The target was an HTH merR-type domain-containing protein.

Target sequence: MISKKPIANKFYKYAGSIVKIKKISKLKNKIFIEKLTNKEIITIPYEQSEILIIRLYTVGEVAKIVERRPDTLRKYERKNLIPSASKFGDEYPGYASWRYYDESAVYEMVEFFNQRTQGRPITQSSIGVSNKIKLLDQKIKLHR

Starting minibinder: MSERERRQAEIRAIEAEIRRLEEEYVRDVKEALQNGRELDPELDRAFDERFEALMKRLRALRAQQ

Backbone model:
């Protein structure tokens, strides 16, 4: 599976709410997160981060990952060809209109847009199922 | 006080100092983040230097049982 190491300045779900990692102090077993509801900074243990936080991807992040414009993502979402993004919502001041995907949706979107680039030279058509999974994983890791 | 008792007292003191050091570090980082200031790399370096020294002494004491 994909490494779930925390990344600074990215969004996560923690205890049912959306947070942003502000600083990672791995050797001190601390991750400083900002609760987006009230801007409070709290700490969580680094070594438990894999079970405490779940990565969320903004629409802009996914657009970079799949190498498309955000408008293109909305086009395909309206056509029901890719998953619908969730909204942060009004409980997150400054982010209420922001949209995001969970990791499984990102995998689906990467696979969808890779298939639509198959009209390129034969290198993609020669990739086996095992290599295809590794390629998708690498693409996500490069833009985490 | 016996040598064993002195050693255990020093272990407890080092453990308490480590806790105080962590509390100070967390407080300083939170204050910087809450005020929108960039974090001073010296905060991490100073903590790591002092923590490493304390842990080195702690390991030496624990090896003596």
């Amino acid at each position: 599976m994909i490494s779930k190491k925390p990344i600074a300045n990215k969004f996560y779900k923690y205890a049912g709410s959306i947070v942003k990692i502000k600083k990672i102090s791995k050797l001190k077993n601390k991750i400083f997160i900002e609760k987006l509801t009230n801007k409070e900074i709290i700490t969580i243990p680094y070594e438990q981060s894999e079970i405490l936080i779940i990565r969320l991807y903004t629409v802009g992040e996914v657009a970079k990952i799949v190498e498309r414009r955000p408008d293109t993502l909305r086009k395909y979402e309206r056509k029901n060809l890719i998953p619908s993004a969730s909204k942060f919502g009004d409980e997150y001041p400054g982010y209420a209109s922001w949209r995001y995907y969970d990791e499984s949706a990102v995998y689906e979107m990467v696979e969808f847009f890779n298939q639509r680039t198959q009209g390129r030279p034969i290198t993609q058509s020669s990739i086996g199922v095992s290599n295809k999974i590794k390629l998708l994983d690498q693409k996500i890791k490069l833009h985490r | 006080m016996s040598e064993r008792e002195r050693r255990q007292a020093e272990i407890r003191a080092i453990e308490a100092e480590i806790r105080r050091l962590e509390e100070e570090y967390v407080r300083d980082v939170k204050e910087a983040l809450q005020n929108g200031r960039e974090l001073d790399p010296e905060l991490d370096r100073a903590f790591d230097e002092r923590f490493e020294a304390l842990m080195k002494r702690l390991r030496a004491l624990r090896a003596q049982q």

Every structure and binding outcome here was predicted by computer, and none was measured.

The first trial made two mutations in the binder's second helix, Asp44→Glu and Phe47→Pro, and gave a predicted loss. Asp44 had formed salt bridges with target Lys23 and Lys28; glutamate kept only the first, and proline scarcely reached Lys28. Proline also tends to disrupt helices, but neither mutation could be blamed alone. The starting design remained the baseline, the best so far and the parent of the next trial.

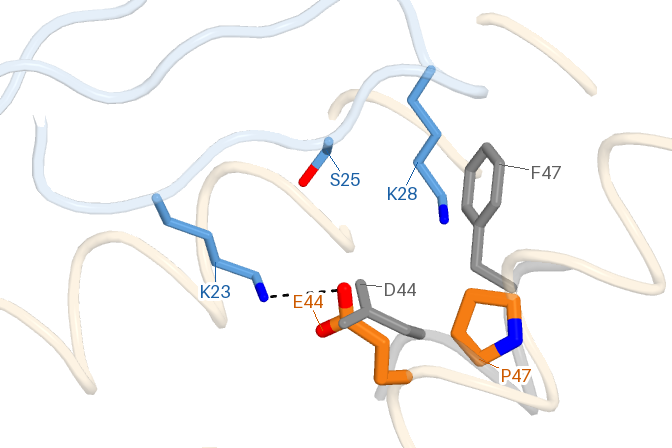
Asp44→Glu and Phe47→Pro near target Lys23 and Lys28, with old side chains gray, new ones orange and target residues blue. Throughout, dashed lines are the polar contacts of just the one model drawn; the description keeps to bonds found in a majority of the models.

Trial 2, Val26→Gln in the first helix, left the design less likely to bind, by the model. Valine had rested against target Lys30 and Phe32, whereas glutamine hydrogen-bonded to target Thr43. The new bond apparently did not repay the lost nonpolar packing.

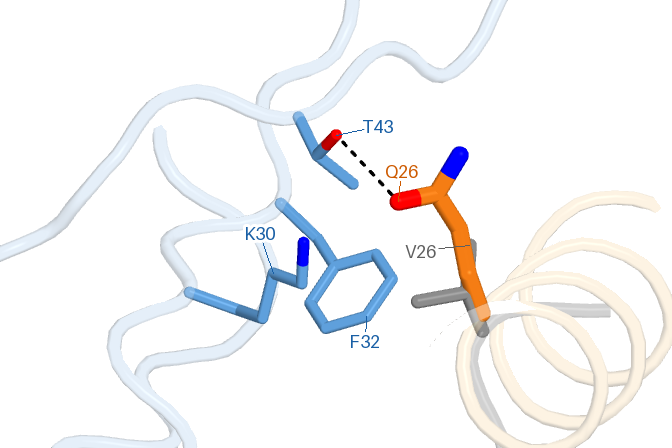
Val26→Gln beside target Lys30, Phe32 and Thr43.

Trial 3 paired Tyr25→Gln with Val26→Trp, for a large predicted loss. Tyrosine had hydrogen-bonded to target Ser25 and lain against Lys28 and Phe32. The variant could not be placed reliably, so the cost of removing that ring could not be separated from that of enlarging its neighbour.

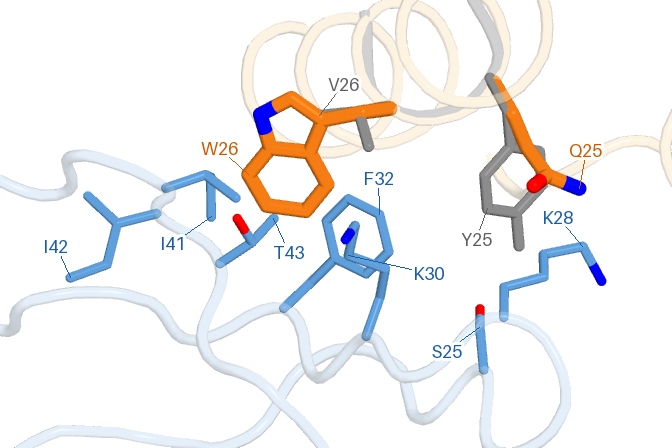
Tyr25→Gln and Val26→Trp laid onto the baseline's pose, near target Ser25, Lys28 and Phe32.

In trial 4, Asp48→Glu in the second helix produced a predicted loss. Aspartate had formed a salt bridge with target Lys28, and the variant's position was uncertain. Since glutamate keeps the charge and adds one methylene, reach or geometry probably mattered.

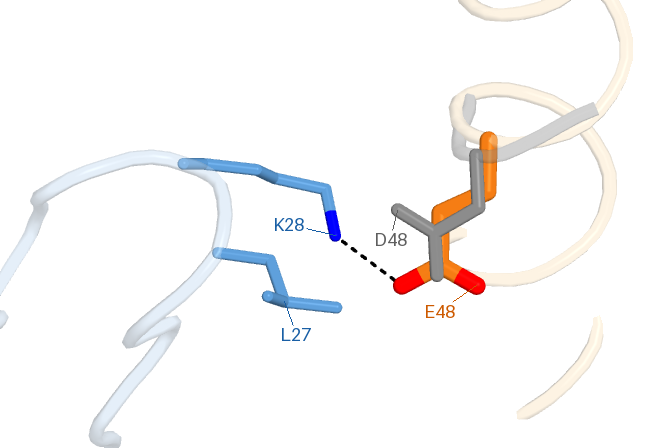
Asp48→Glu beside target Leu27 and Lys28.

Trial 5 tried Lys30→Leu in the binder's first helix, and the model judged binding far less likely. The lysine had lain against target Phe32, Ile41 and Ile42. Leucine might seem suited to such nonpolar company, but no dependable structure emerged to explain the result.

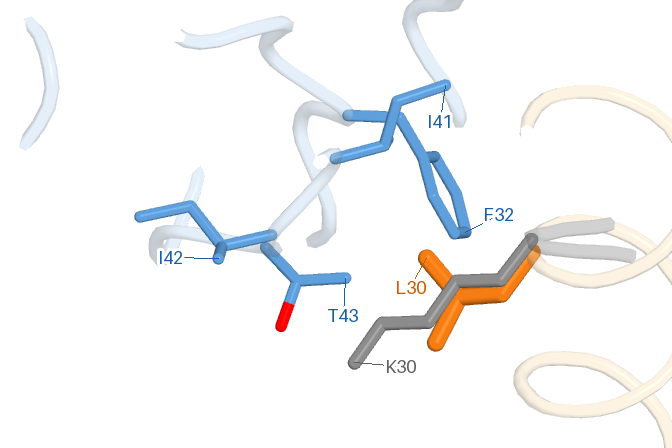
Binder Lys30→Leu near target Phe32, Ile41 and Ile42.

Lys30→Arg and Asp48→Glu, combined in trial 6, brought a large predicted loss. Both charges were preserved, yet the model found no convincing arrangement to replace the old contacts around target Phe32 and Lys28. Glu48 alone had cost less, suggesting that arginine added to the damage.

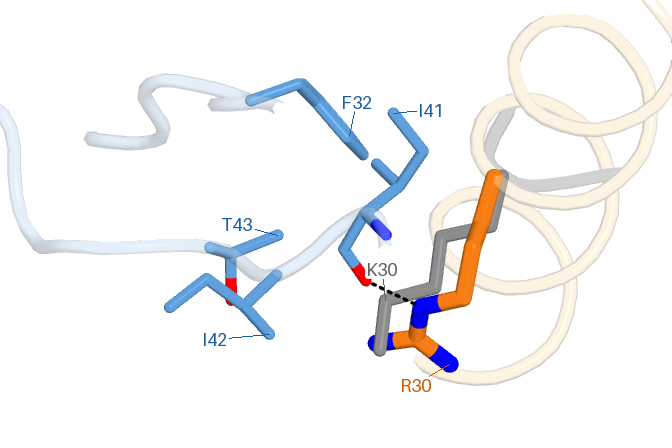
Binder Lys30→Arg near target Phe32, Ile41 and Ile42.

Trial 7 introduced Tyr25→Trp and Phe47→Trp, for a predicted gain. Trp25 gave up the hydrogen bond to target Ser25 but still touched Ser25, Lys28 and Phe32, and now reached target Lys30. Trp47 only grazed Lys28, while binder Asp48 and Phe51 gained contact with target Leu27, and Phe51 with Lys28 too. The broader ring at 25 plausibly helped by covering the lysines' hydrocarbon stems, though this trial did not isolate it. Both mutations entered the baseline.

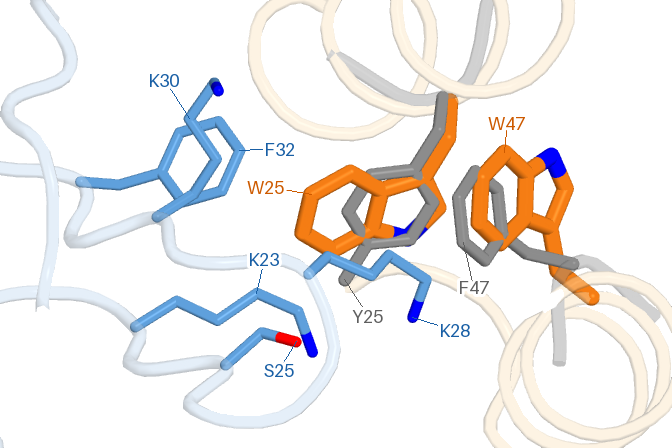
Tyr25→Trp and Phe47→Trp among target Ser25, Lys28, Lys30 and Phe32.

With Glu22→Ile and Val26→Met in the first helix, trial 8 was far less likely to bind, by the model. Glu22 had formed a salt bridge with target Lys30, and Val26 had touched target Phe32. Lost charge or added length could have been responsible, but the variant's placement was too uncertain to tell.

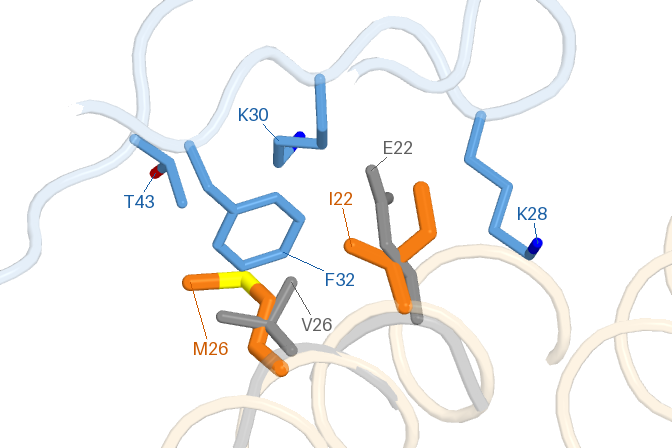
Glu22→Ile and Val26→Met laid onto the baseline's pose, near target Lys30 and Phe32.

Trial 9 made Val26→Phe alone, and the predicted loss was large. The ring kept valine's contact with target Phe32 and added Thr43, but binder Lys30 lost touch with Phe32. Together with the earlier substitutions, this suggested that position 26 had little room for larger side chains.

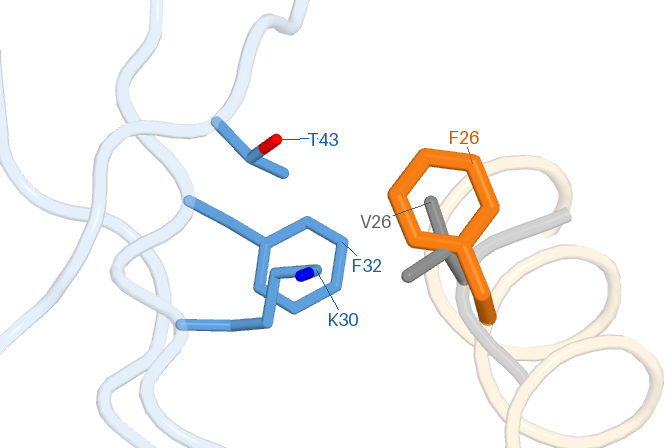
Val26→Phe beside target Lys30, Phe32 and Thr43.

In trial 10, Lys30→Ile and Leu33→Phe in the first helix made binding more likely, by the model. Isoleucine kept the contacts with target Phe32 and Ile41 without bringing a charge to them. Phe33 retained target Lys22 and Ile41 and exchanged Phe32 for Lys23. Because leucine at 30 had fared badly, any benefit from isoleucine probably depended on its shape or the surrounding mutations as well as hydrophobicity. Both were carried forward.

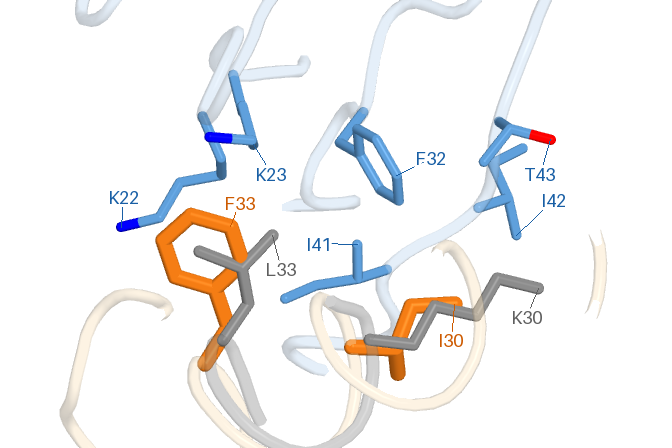
Lys30→Ile and Leu33→Phe with target Lys22, Lys23, Phe32 and Ile41.

Trial 11 restored two original residues through Trp25→Tyr and Phe33→Leu, giving a predicted loss. Tyrosine regained its hydrogen bond to target Ser25 but no longer reached target Lys30, which also lost its salt bridge with binder Glu22. Leu33 touched target Phe32 in place of Lys23. Coverage at 25 may have mattered more than the hydrogen bond, though the two mutations were confounded.

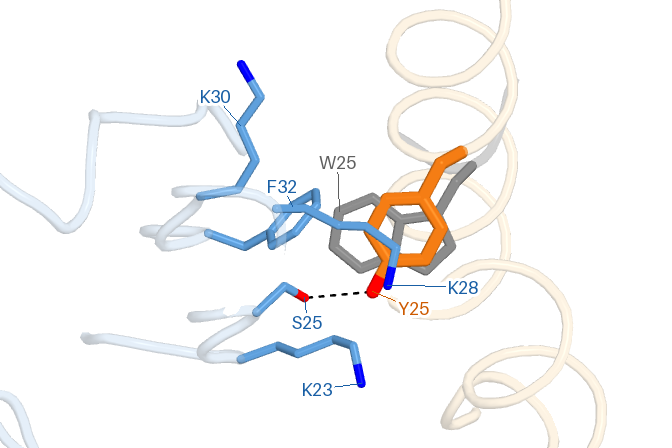
Trp25→Tyr among target Ser25, Lys28, Lys30 and Phe32.

Trial 12, Trp47→Ser in the second helix, yielded a large predicted gain. Where the bulky tryptophan had hardly met target Lys28, serine formed a hydrogen bond with it. A small polar group seemed a better partner for this lysine than an underused ring, and Ser47 joined the baseline.

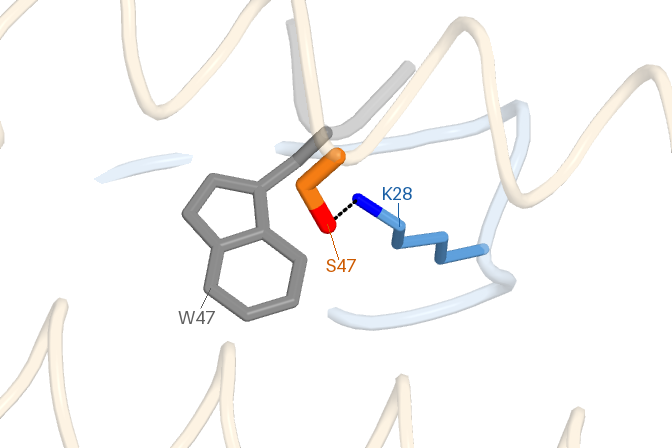
Trp47→Ser beside target Lys28.

Asp48→Lys and Phe51→His followed in trial 13, with a large predicted loss. Both original residues had touched target Leu27, with Asp48 forming a salt bridge to Lys28 and Phe51 leaning against it. The variant had no trustworthy placement, but charge repulsion and a more polar ring were both plausible costs.

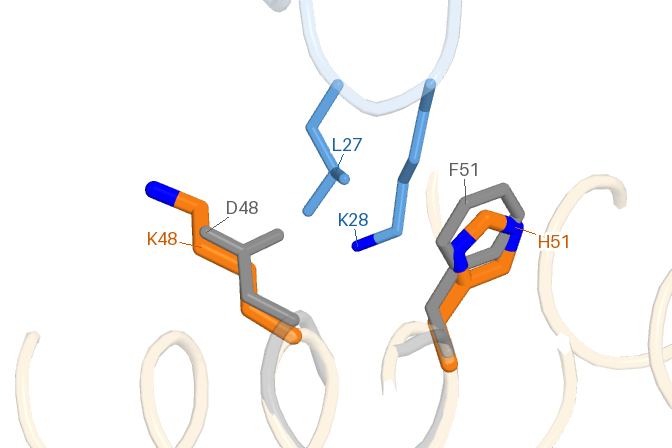
Asp48→Lys and Phe51→His laid onto the baseline's pose, near target Leu27 and Lys28.

Trial 14 tested Phe33→Leu alone, and predicted binding was essentially unchanged. Leucine again traded target Lys23 for Phe32 while holding Lys22 and Ile41. This hinted that Ile30 explained the gain in trial 10, and removing Trp25 the loss in trial 11, although the baseline had since changed. Phe33 stayed.

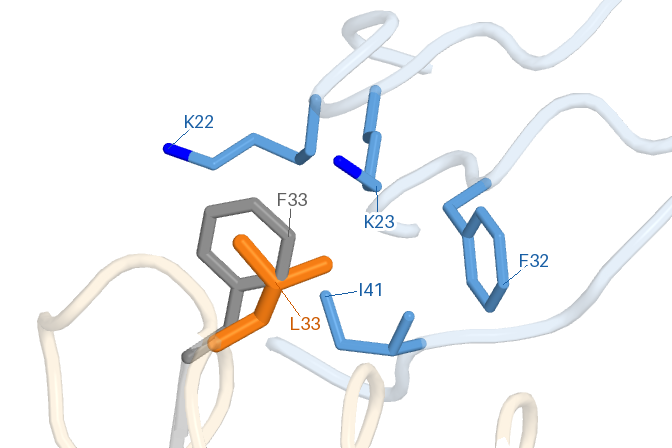
Phe33→Leu with target Lys22, Lys23, Phe32 and Ile41.

Trial 15 combined Glu22→Asn with Ile30→Lys, leaving the design far less likely to bind, by the model. Glu22 by then only brushed target Lys28 and Lys30, whereas Ile30 sat against target Phe32 and Ile41. Losing isoleucine therefore seemed the likelier cause, but there was no reliable structure to support that inference.

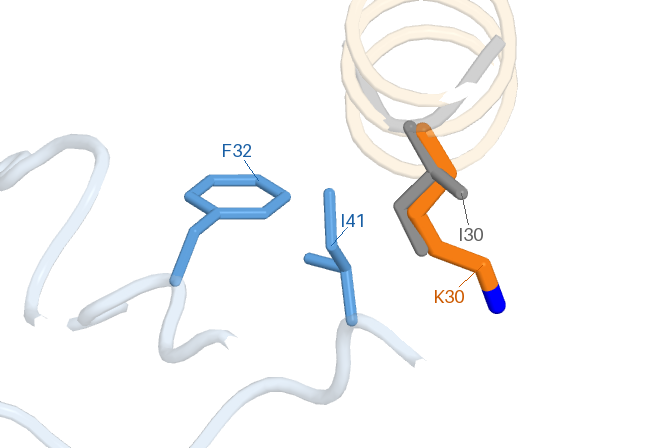
Ile30→Lys laid onto the baseline's pose, beside target Phe32 and Ile41.

Val26→Thr and Phe51→Tyr, in trial 16, made little predicted difference. Threonine kept the contact with target Phe32, and tyrosine those with Leu27 and Lys28. Each roughly preserves the shape it replaced, which probably explained the tolerance. Neither was adopted.

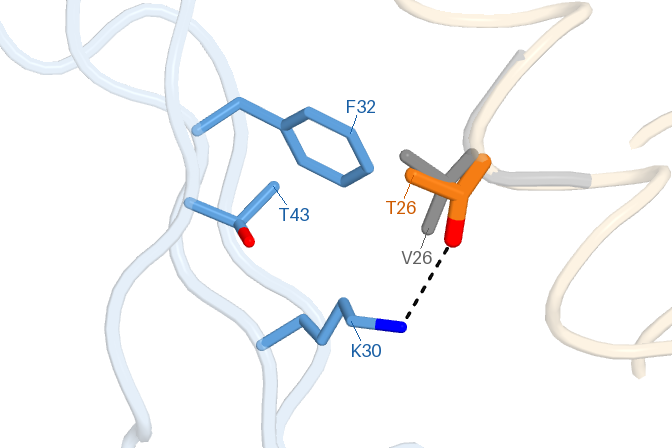
Val26→Thr beside target Lys30, Phe32 and Thr43.

Trial 17 made Glu22→Val and Phe33→Tyr, which the model rated about level with the baseline. Valine settled against target Lys28, which glutamate had only skimmed. Tyrosine kept the ring's contacts and added a hydrogen bond to the backbone of target Lys22. These extra contacts brought no evident advantage, and the baseline stood.

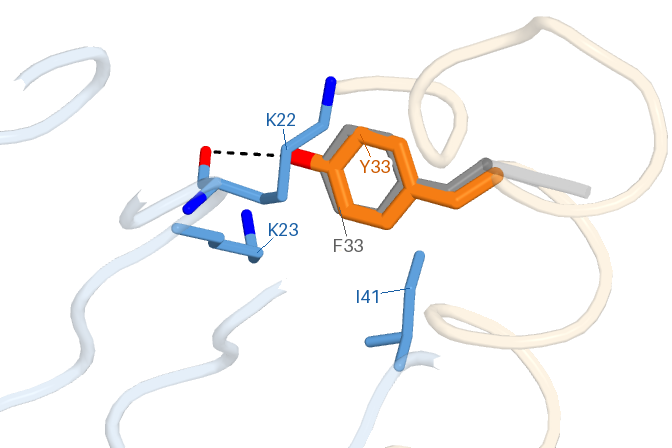
Phe33→Tyr with target Lys22, Lys23 and Ile41.

The best design was the one from trial 12, differing from the start by Tyr25→Trp, Lys30→Ile, Leu33→Phe and Phe47→Ser. By the model it was far more likely to bind than the starting design, and its interface was confidently predicted.

Final sequence: MSERERRQAEIRAIEAEIRRLEEEWVRDVIEAFQNGRELDPELDRASDERFEALMKRLRALRAQQ

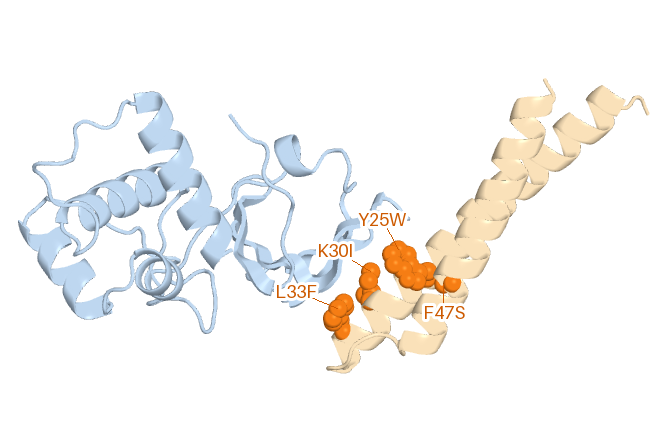
The whole final complex, with the target pale blue, the binder pale orange and side chains that differ from the start as orange spheres.

On the binder's first helix, the predictions favored a nonpolar face against target Phe32, Ile41 and the nearby lysines. That meant a broad tryptophan at 25, a small branched residue at 26, isoleucine at 30, and leucine or an aromatic ring at 33. Val29, never varied, completed the face.

On the second helix, they favored a small hydrogen-bonding serine at 47 and a short acidic aspartate at 48, both engaging target Lys28. An aromatic ring at 51 covered the target's Leu27 and Lys28 loop, and Asp44 paired with target Lys23.

The predictions disfavored larger side chains at 26, leucine or arginine at 30, bulky tryptophan at 47 relative to serine, and glutamate at 48. Proline at 47 and a positive charge at 48 also looked worth avoiding, though each was tested only alongside another mutation.